A binder for this bacterial CENP-V/GFA domain-containing protein has to satisfy two kinds of chemistry at once. The site has nonpolar side chains on its strands, which gain from being buried, beside loops bearing arginine and glutamine, which need new polar partners for the water they lose.

Target sequence: MPDSASPSPSAPVTGGCLCGSVRFRLRGPVLARRACWCRDCQFLSSGNTSINLIVATEGSEITGETDVYESDADSGNRMRRSFCTRCGTPLFSASSGRPQLMVVRAGALDDPELGRPEGFIWTGSAPSWGLIDRDLECVAGQPGAPPQPRG

Starting design, a 92-residue minibinder: QTESEVLKKFIALLKAGDSKAALDVALDYYAPELKEKGITGDDKAENDAYYNALSDDLLALYRKNKAEFDAAGVTITDVYKAMFNNYQSVDQ

Modelled complex:
């Protein structure tokens, strides 16, 4: 048996909207923290990046009333972007292309230090004055490529 | 190659920190099933479908065999991260 100092599960990441009517608790893994300069994120964040936590959807708990803006992403996936019905705080997004994952807007975190970005994406869409920490990973567009099927 | 053989290789490779090799083993095992379903990954939209189907298979493998994963110290977080680190395209 491990000693009494065995690692405990990480505390859930918590947050909510500005007015407090929507609350969330993330129990699944946080897979990435990205500062996104795509045009959609600029609209959502008043002309700046949206800092997005990529999390497993399973185990996430959300209370309170959100409304959803649906649109088609450039990828062809159906996007659902959730915001508080009372105060308008942008909170989440989900893509039809990745149903096991959700995006959480770091501005809604109770502890803003948990939103520190690991890198910048869609930097090619940033305005000339857009702030980018070039010491972090920077990707001009959508990061990554999926694996190829084997024969 | 049996599911038991794939499971052992997958866990061992994740434990060694070689998530790329772990996914290659999974691809070899699941790809015929995915191809039969018409999920080939020949373009970006099909690659998303391929990733989602592979992720479903790997999460199911994890849930079916949780005791063996636990015994090796390989967590569901390790499985999610292996998939994410090799498939980082997520609409924001």
């Amino acid at each position: 048996m491990p000693d009494s100092a065995s690692p405990s599960p990480s505390a859930p990441v918590t947050g909510g909207c500005l007015c407090g009517s929507v609350r969330f608790r993330l129990r699944g893994p946080v897979l990435a923290r990205r500062a996104c300069w795509c045009r959609d994120c600029q609209f959502l964040s008043s002309g700046n990046t949206s800092i997005n936590l990529i999390v497993a959807t399973e185990g996430s708990e959300i209370t309170g009333e959100t409304d959803v803006y649906e649109s088609d992403a450039d990828s062809g996936n159906r996007m659902r972007r959730s915001f508080c019905t009372r105060c308008g705080t942008p909170l989440f997004s989900a893509s039809s292309g990745r149903p096991q994952l959700m995006v959480v807007r770091a501005g809604a975190l109770d502890d803003p230090e948990l939103g520190r970005p690991e890198g910048f994406i869609w930097t090619g869409s940033a305005p000339s004055w857009g702030l980018i920490d070039r010491d972090l990973e920077c990707v001009a567009g959508q990061p990554g490529a999926p694996p190829q099927p084997r024969g | 190659q049996t599911e038991s053989e794939v499971l052992k290789k997958f866990i061992a490779l994740l434990k060694a920190g070689d998530s790329k090799a772990a996914l290659d083993v999974a691809l070899d095992y699941y790809a015929p099933e995915l191809k039969e379903k018409g999920i080939t990954g020949d373009d970006k939209a099909e690659n998303d479908a391929y990733y989602n189907a592979l992720s479903d298979d790997l999460l199911a493998l994890y849930r079916k065999n949780k005791a063996e994963f636990d015994a090796a110290g390989v967590t569901i977080t390790d499985v999610y991260k292996a998939m994410f680190n090799n498939y980082q395209s997520v609409d924001q």

All structures and outcomes here are computed, and none is measured in an assay. Each round makes substitutions in the running best, initially the starting design, and is judged against it.

Problem: Is the F84Y+S89V variant predicted to strengthen or weaken binding?

Solution: It is predicted to weaken it, and is dropped. On binder helix 4, Y84 keeps phenylalanine's packing and adds a hydrogen bond to target R34. In the binder's tail, V89 has no hydroxyl to bond with target Q142, and the backbone bond to target P143 also goes. These losses may outweigh the gain, but neither substitution is tested alone.

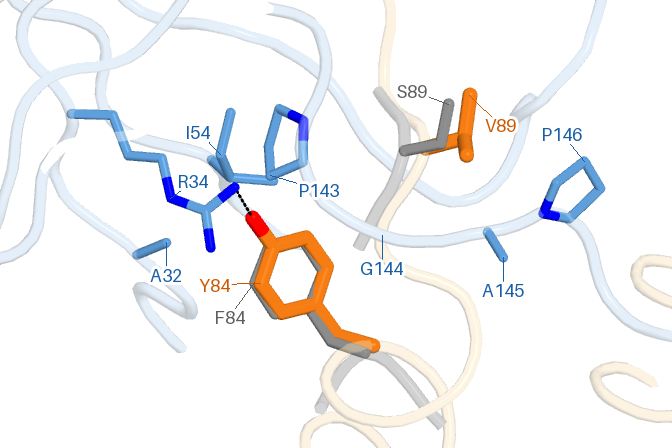
F84Y+S89V near target R34, I54 and P143, with old side chains gray, new ones orange and target residues blue. In every panel, a dashed line is a polar contact in that particular model; some don't hold up in repeat predictions, and the text doesn't count them.

Problem: What happens to predicted binding when the binder carries D24Q+R63E+Q88N?

Solution: It deteriorates, so the starting design stays. On binder helix 3, R63E removes the salt bridge to target E58, replacing an opposite charge with a like one. Binder Q24 gains contact with target R150, and binder N88 with target P143 and G144. The charge reversal is a plausible cause, though it is not isolated.

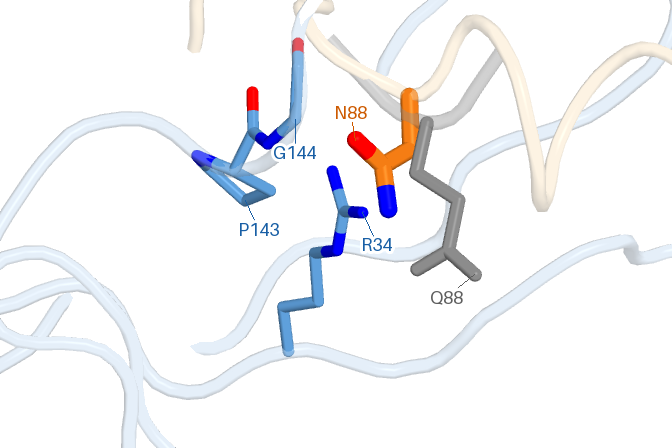
Q88N with target R34, P143 and G144.

Problem: How would you summarise the predicted consequence of D28L+R63Y?

Solution: Essentially unaltered binding is expected, and the pair is not kept. Binder position 28, on helix 2, has no lasting contact before or after. Binder Y63 only grazes target E58, which suggests that this salt bridge is dispensable here.

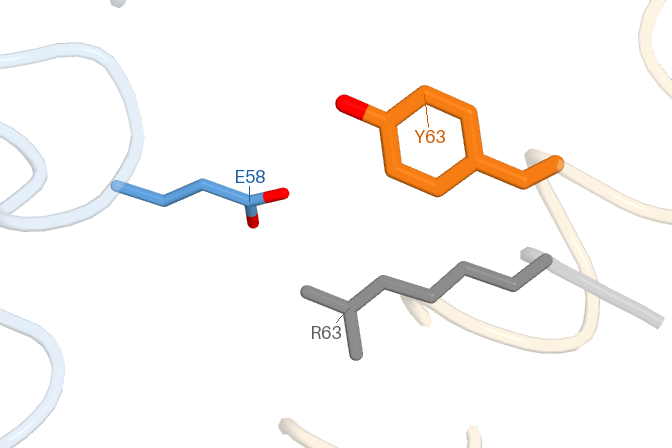
R63Y with target E58.

Problem: Would K9E+S55F tighten or loosen the modelled grip on the target?

Solution: Tighten it, by prediction, and this becomes the running best. On binder helix 3, S55 hardly reaches target Q100, whereas F55 lies against both Q100 and L101. Binder position 9, on helix 1, stays out of the interface. Extra surface buried by the ring is the likelier explanation, but the two substitutions cannot be separated.

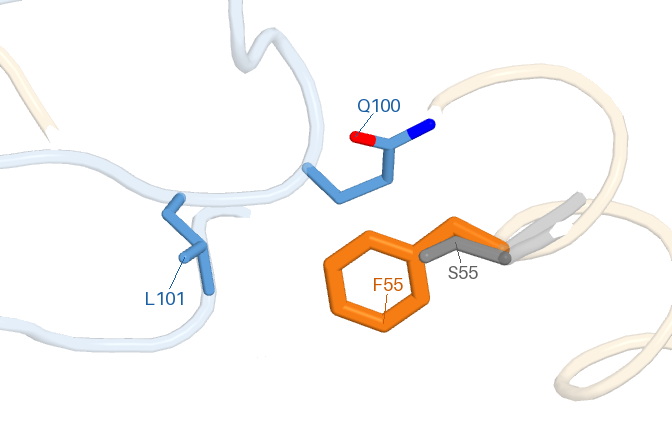
S55F with target Q100 and L101.

Problem: Is D48A+Y80E predicted to strengthen or weaken binding?

Solution: It is predicted to weaken it, and is discarded. On binder helix 3, A48 cannot keep aspartate's salt bridge to target R98. On helix 4, Y80 covers target P29, L31, A56 and L101; glutamate retains only A56, while pairing with target R27. A charged group probably suits this nonpolar patch poorly, although the lost bridge may contribute.

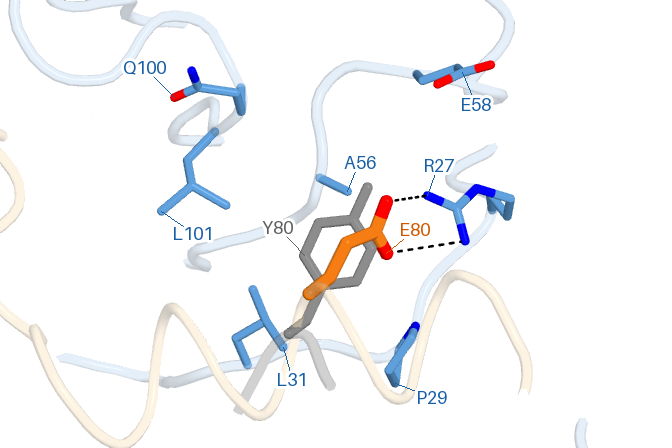
Y80E with target R27, P29, L31, A56 and L101.

Problem: What happens to predicted binding with D48A+R63Y+Y80L?

Solution: It deteriorates sharply, and the running best stands. The salt bridges to target R98 and E58 both go, though binder Y63 hydrogen-bonds to E58. Binder L80 is nonpolar but smaller than tyrosine, and merely brushes target A56 and L101. Losses at several sites probably add up.

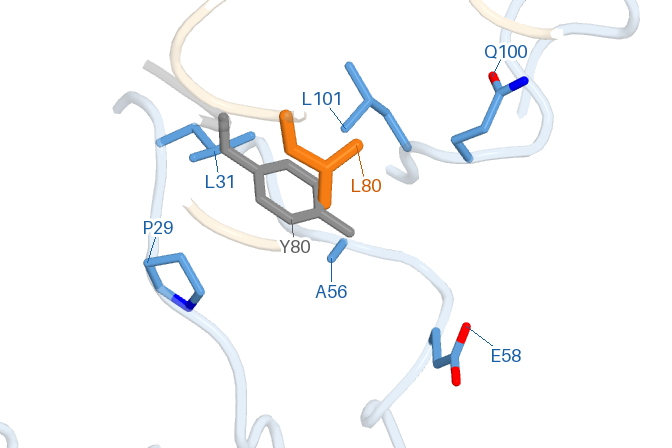
Y80L with target P29, L31, A56 and L101.

Problem: What, in brief, is the predicted consequence of L27M+F55T?

Solution: Binding is expected to be about unaltered, so neither is kept. On binder helix 2, M27 rests against target R150 as leucine does. Binder T55 keeps target Q100 but loses L101, while binder D28 and A31 gain contact with target R150. Either these shifts offset each other or the ring is not essential.

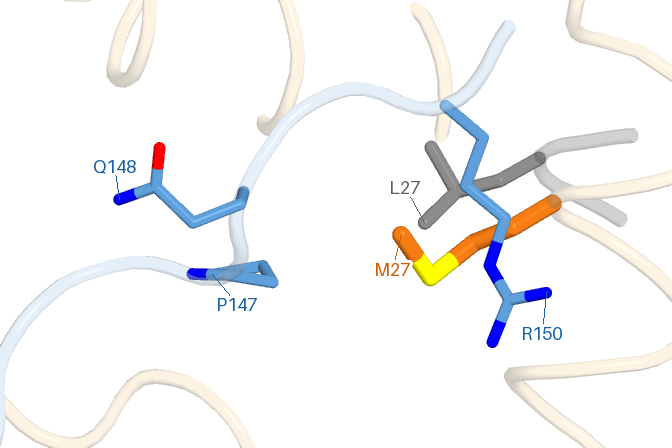
L27M with target P147, Q148 and R150.

Problem: Would K44Y tighten or loosen the modelled grip?

Solution: Neither, likely, and lysine stays. On binder helix 3, K44 touches target S75 and hydrogen-bonds to target N77, while tyrosine finds no stable partner. Those contacts may matter little, or new ones from binder Y87 and S89 may compensate.

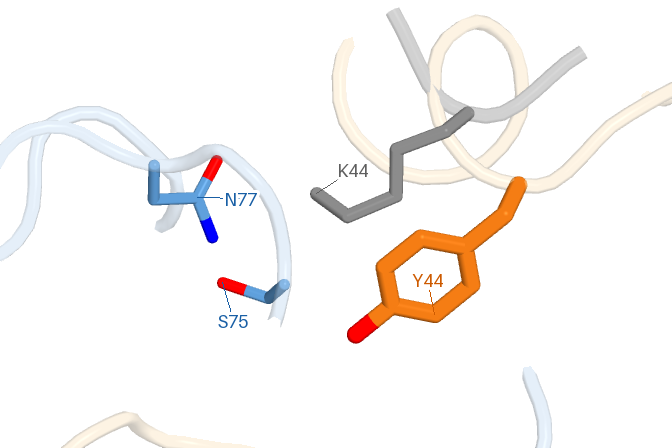
K44Y with target S75 and N77.

Problem: Is F55Y+D56E predicted to strengthen or weaken binding?

Solution: Neither; predicted binding stays about the same, and the running best is unchanged. Binder Y55 meets target Q100 but no longer L101. Next door, binder E56 keeps aspartate's hydrogen bond to target Q100, which apparently accommodates a carboxylate at either length.

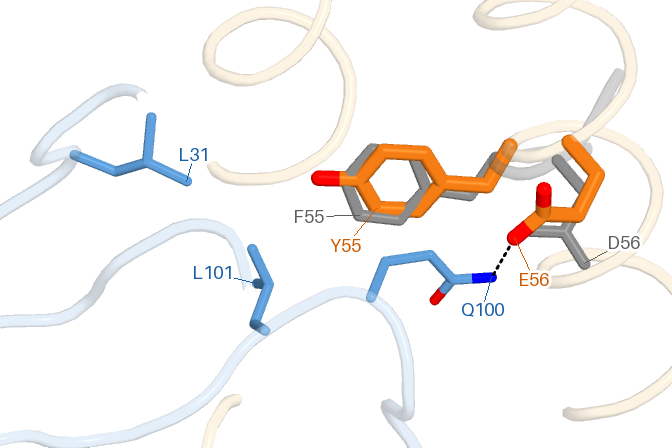
F55Y+D56E with target L31, Q100 and L101.

Problem: What happens to predicted binding when the binder carries L27E?

Solution: It improves, and L27E joins the running best. Glutamate preserves leucine's packing against target R150 and adds a hydrogen bond to its backbone. The gain belongs to this one substitution, probably through that bond and the attraction between an acid and a nearby arginine.

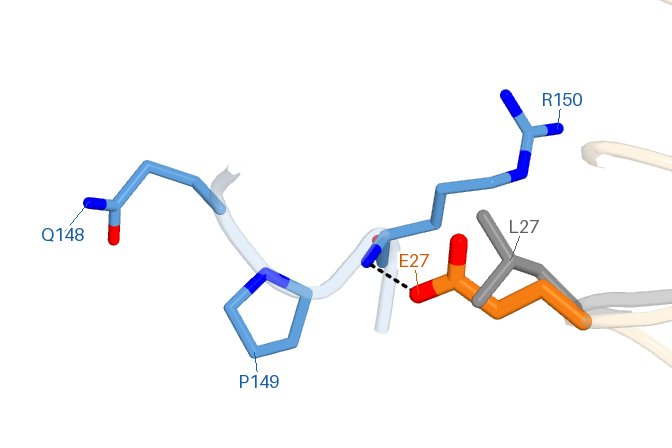
L27E with target Q148, P149 and R150.

Problem: How would you summarise the predicted effect of S89T?

Solution: Roughly unaltered binding is expected, and the variant is set aside. In the binder's tail, serine hydrogen-bonds to target Q142. Threonine, with its extra methyl group, instead nestles against target Q142, G144 and A145, seemingly an even trade.

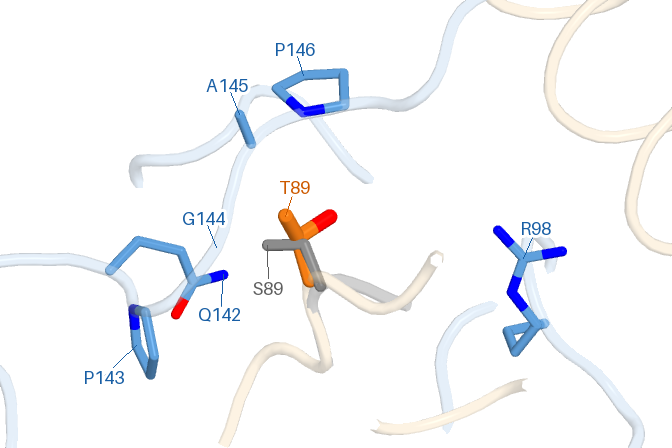
S89T with target Q142, G144 and A145.

Problem: Would F55Y alone tighten or loosen the modelled grip?

Solution: Probably neither, so phenylalanine remains. The ring, now bearing a hydroxyl, contacts target R98 instead of Q100 and L101, and binder F84 loses touch with target L31 and I54. The contacts do not explain why these losses cost so little.

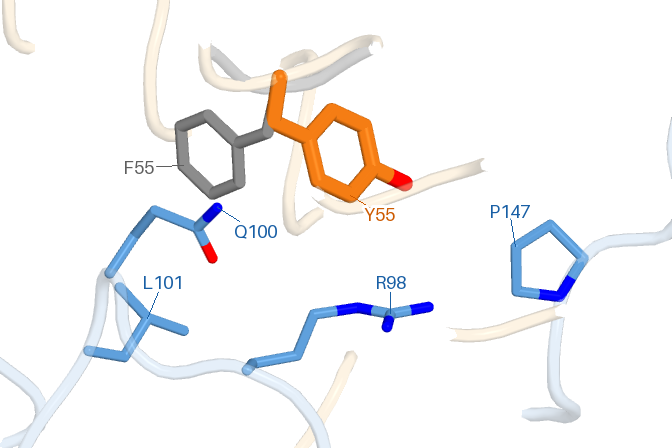
F55Y with target R98, Q100 and L101.

Problem: Is E27R+D28L+Y87K predicted to strengthen or weaken binding?

Solution: It is predicted to weaken it, and is dropped. Target R150 loses its hydrogen bond with binder E27 and its salt bridges with binder D28 and D24. In the binder's tail, K87 gives up tyrosine's packing against target P147. Removing two acids and adding a positive charge plausibly releases the target arginine, but the missing ring may matter too.

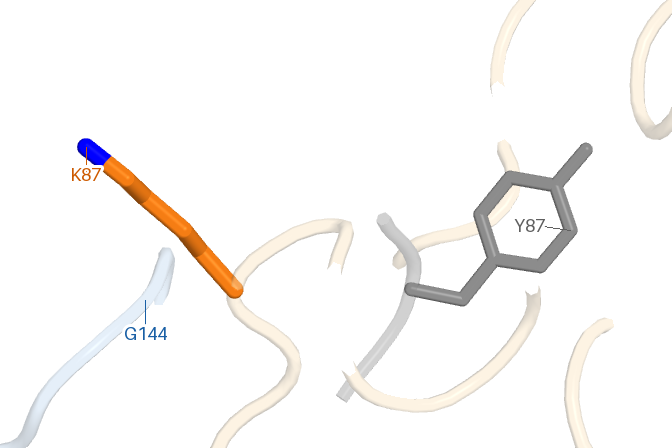
Y87K near target G144, with the old binder laid onto the new pose.

Problem: What happens to predicted binding with Q88I?

Solution: It deteriorates, and glutamine is retained. In the binder's tail, Q88 hydrogen-bonds to target R98 and touches L101. Isoleucine instead meets target L31 and I54, and its backbone bonds to target R34. Meanwhile binder F55, T77 and K81 lose their packing against target L101, P29 and L31, respectively. The new nonpolar contacts may come at the expense of the surrounding fit.

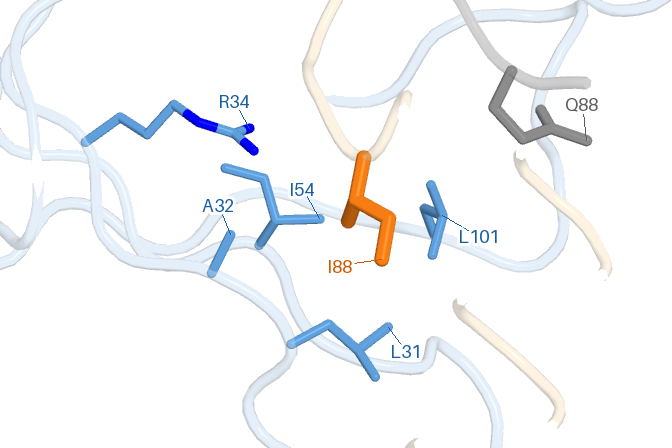
Q88I with target L31, R34, I54 and L101, the old binder laid onto the new pose.

Problem: What, in brief, is the predicted consequence of F55L+S89T?

Solution: Reduced binding is expected, and the pair is discarded. Binder L55 keeps target Q100 but not L101, while binder T89 hydrogen-bonds to the target backbone at P143 and G144. Binder E27 and Y51 lose their bonds to the target backbone at R150 and Q148. Since S89T alone is neutral on this same design, suspicion falls on leucine or on the combination.

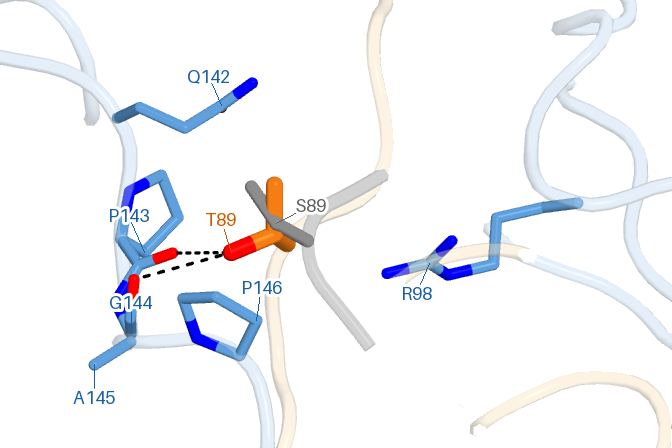
S89T with target R98, Q142, P143 and G144.

Problem: Would L54I+N85D+S89T tighten or loosen the modelled grip?

Solution: Tighten it, by prediction, and all three enter the running best. Binder positions 54 (helix 3) and 85 (helix 4) make no lasting target contact before or after. Binder T89 loses serine's bond to target Q142 and only skims R98, and binder Q88 loses its bond to that arginine. Binder K81 trades packing against target L31 for a bond to its backbone, and binder D28 adds packing against target R150. These mixed changes do not clearly explain the gain.

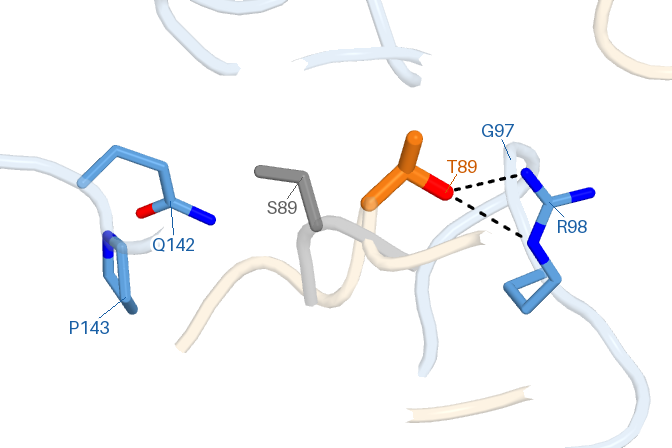
S89T with target G97, R98, Q142 and P143.

The overall best design carries K9E+L27E+L54I+S55F+N85D+S89T. It is predicted to bind far better than the start, with a confidently modelled interface.

Final sequence: QTESEVLKEFIALLKAGDSKAALDVAEDYYAPELKEKGITGDDKAENDAYYNAIFDDLLALYRKNKAEFDAAGVTITDVYKAMFDNYQTVDQ

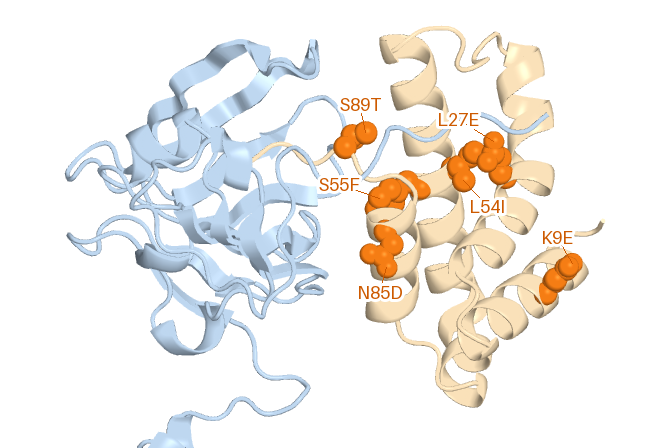
The final complex, with the target pale blue, the binder pale orange and side chains that differ from the start as orange spheres.

The predictions favor acids on binder helix 2, at positions 24, 27 and 28, around target R150; the evidence is cleanest for E27. On helix 4 they favor keeping the large rings of Y80 and F84 over the nonpolar patch around target L31, though these are only varied in combination. At binder position 55, beside target Q100, phenylalanine and tyrosine do about equally well, and threonine is tolerated alongside L27M. In the tail, glutamine is preferred at 88, and serine or threonine serves at 89.

Several untested binder residues also carry the modelled interface. Y50 and Y51 lie against target P149, N52 bonds to target G97, R98 and Q100, and V90 covers target I54 and L101. Binder D91 bonds to target S75, N77 and S95, and binder Q92 to target N52, S93 and R105.

The predictions disfavor isoleucine at binder position 88. Less certainly, because other substitutions accompany them, they also disfavor stripping the acids from helix 2, leucine at 55, an acid at 63, glutamate or leucine at 80, lysine at 87 and valine at 89.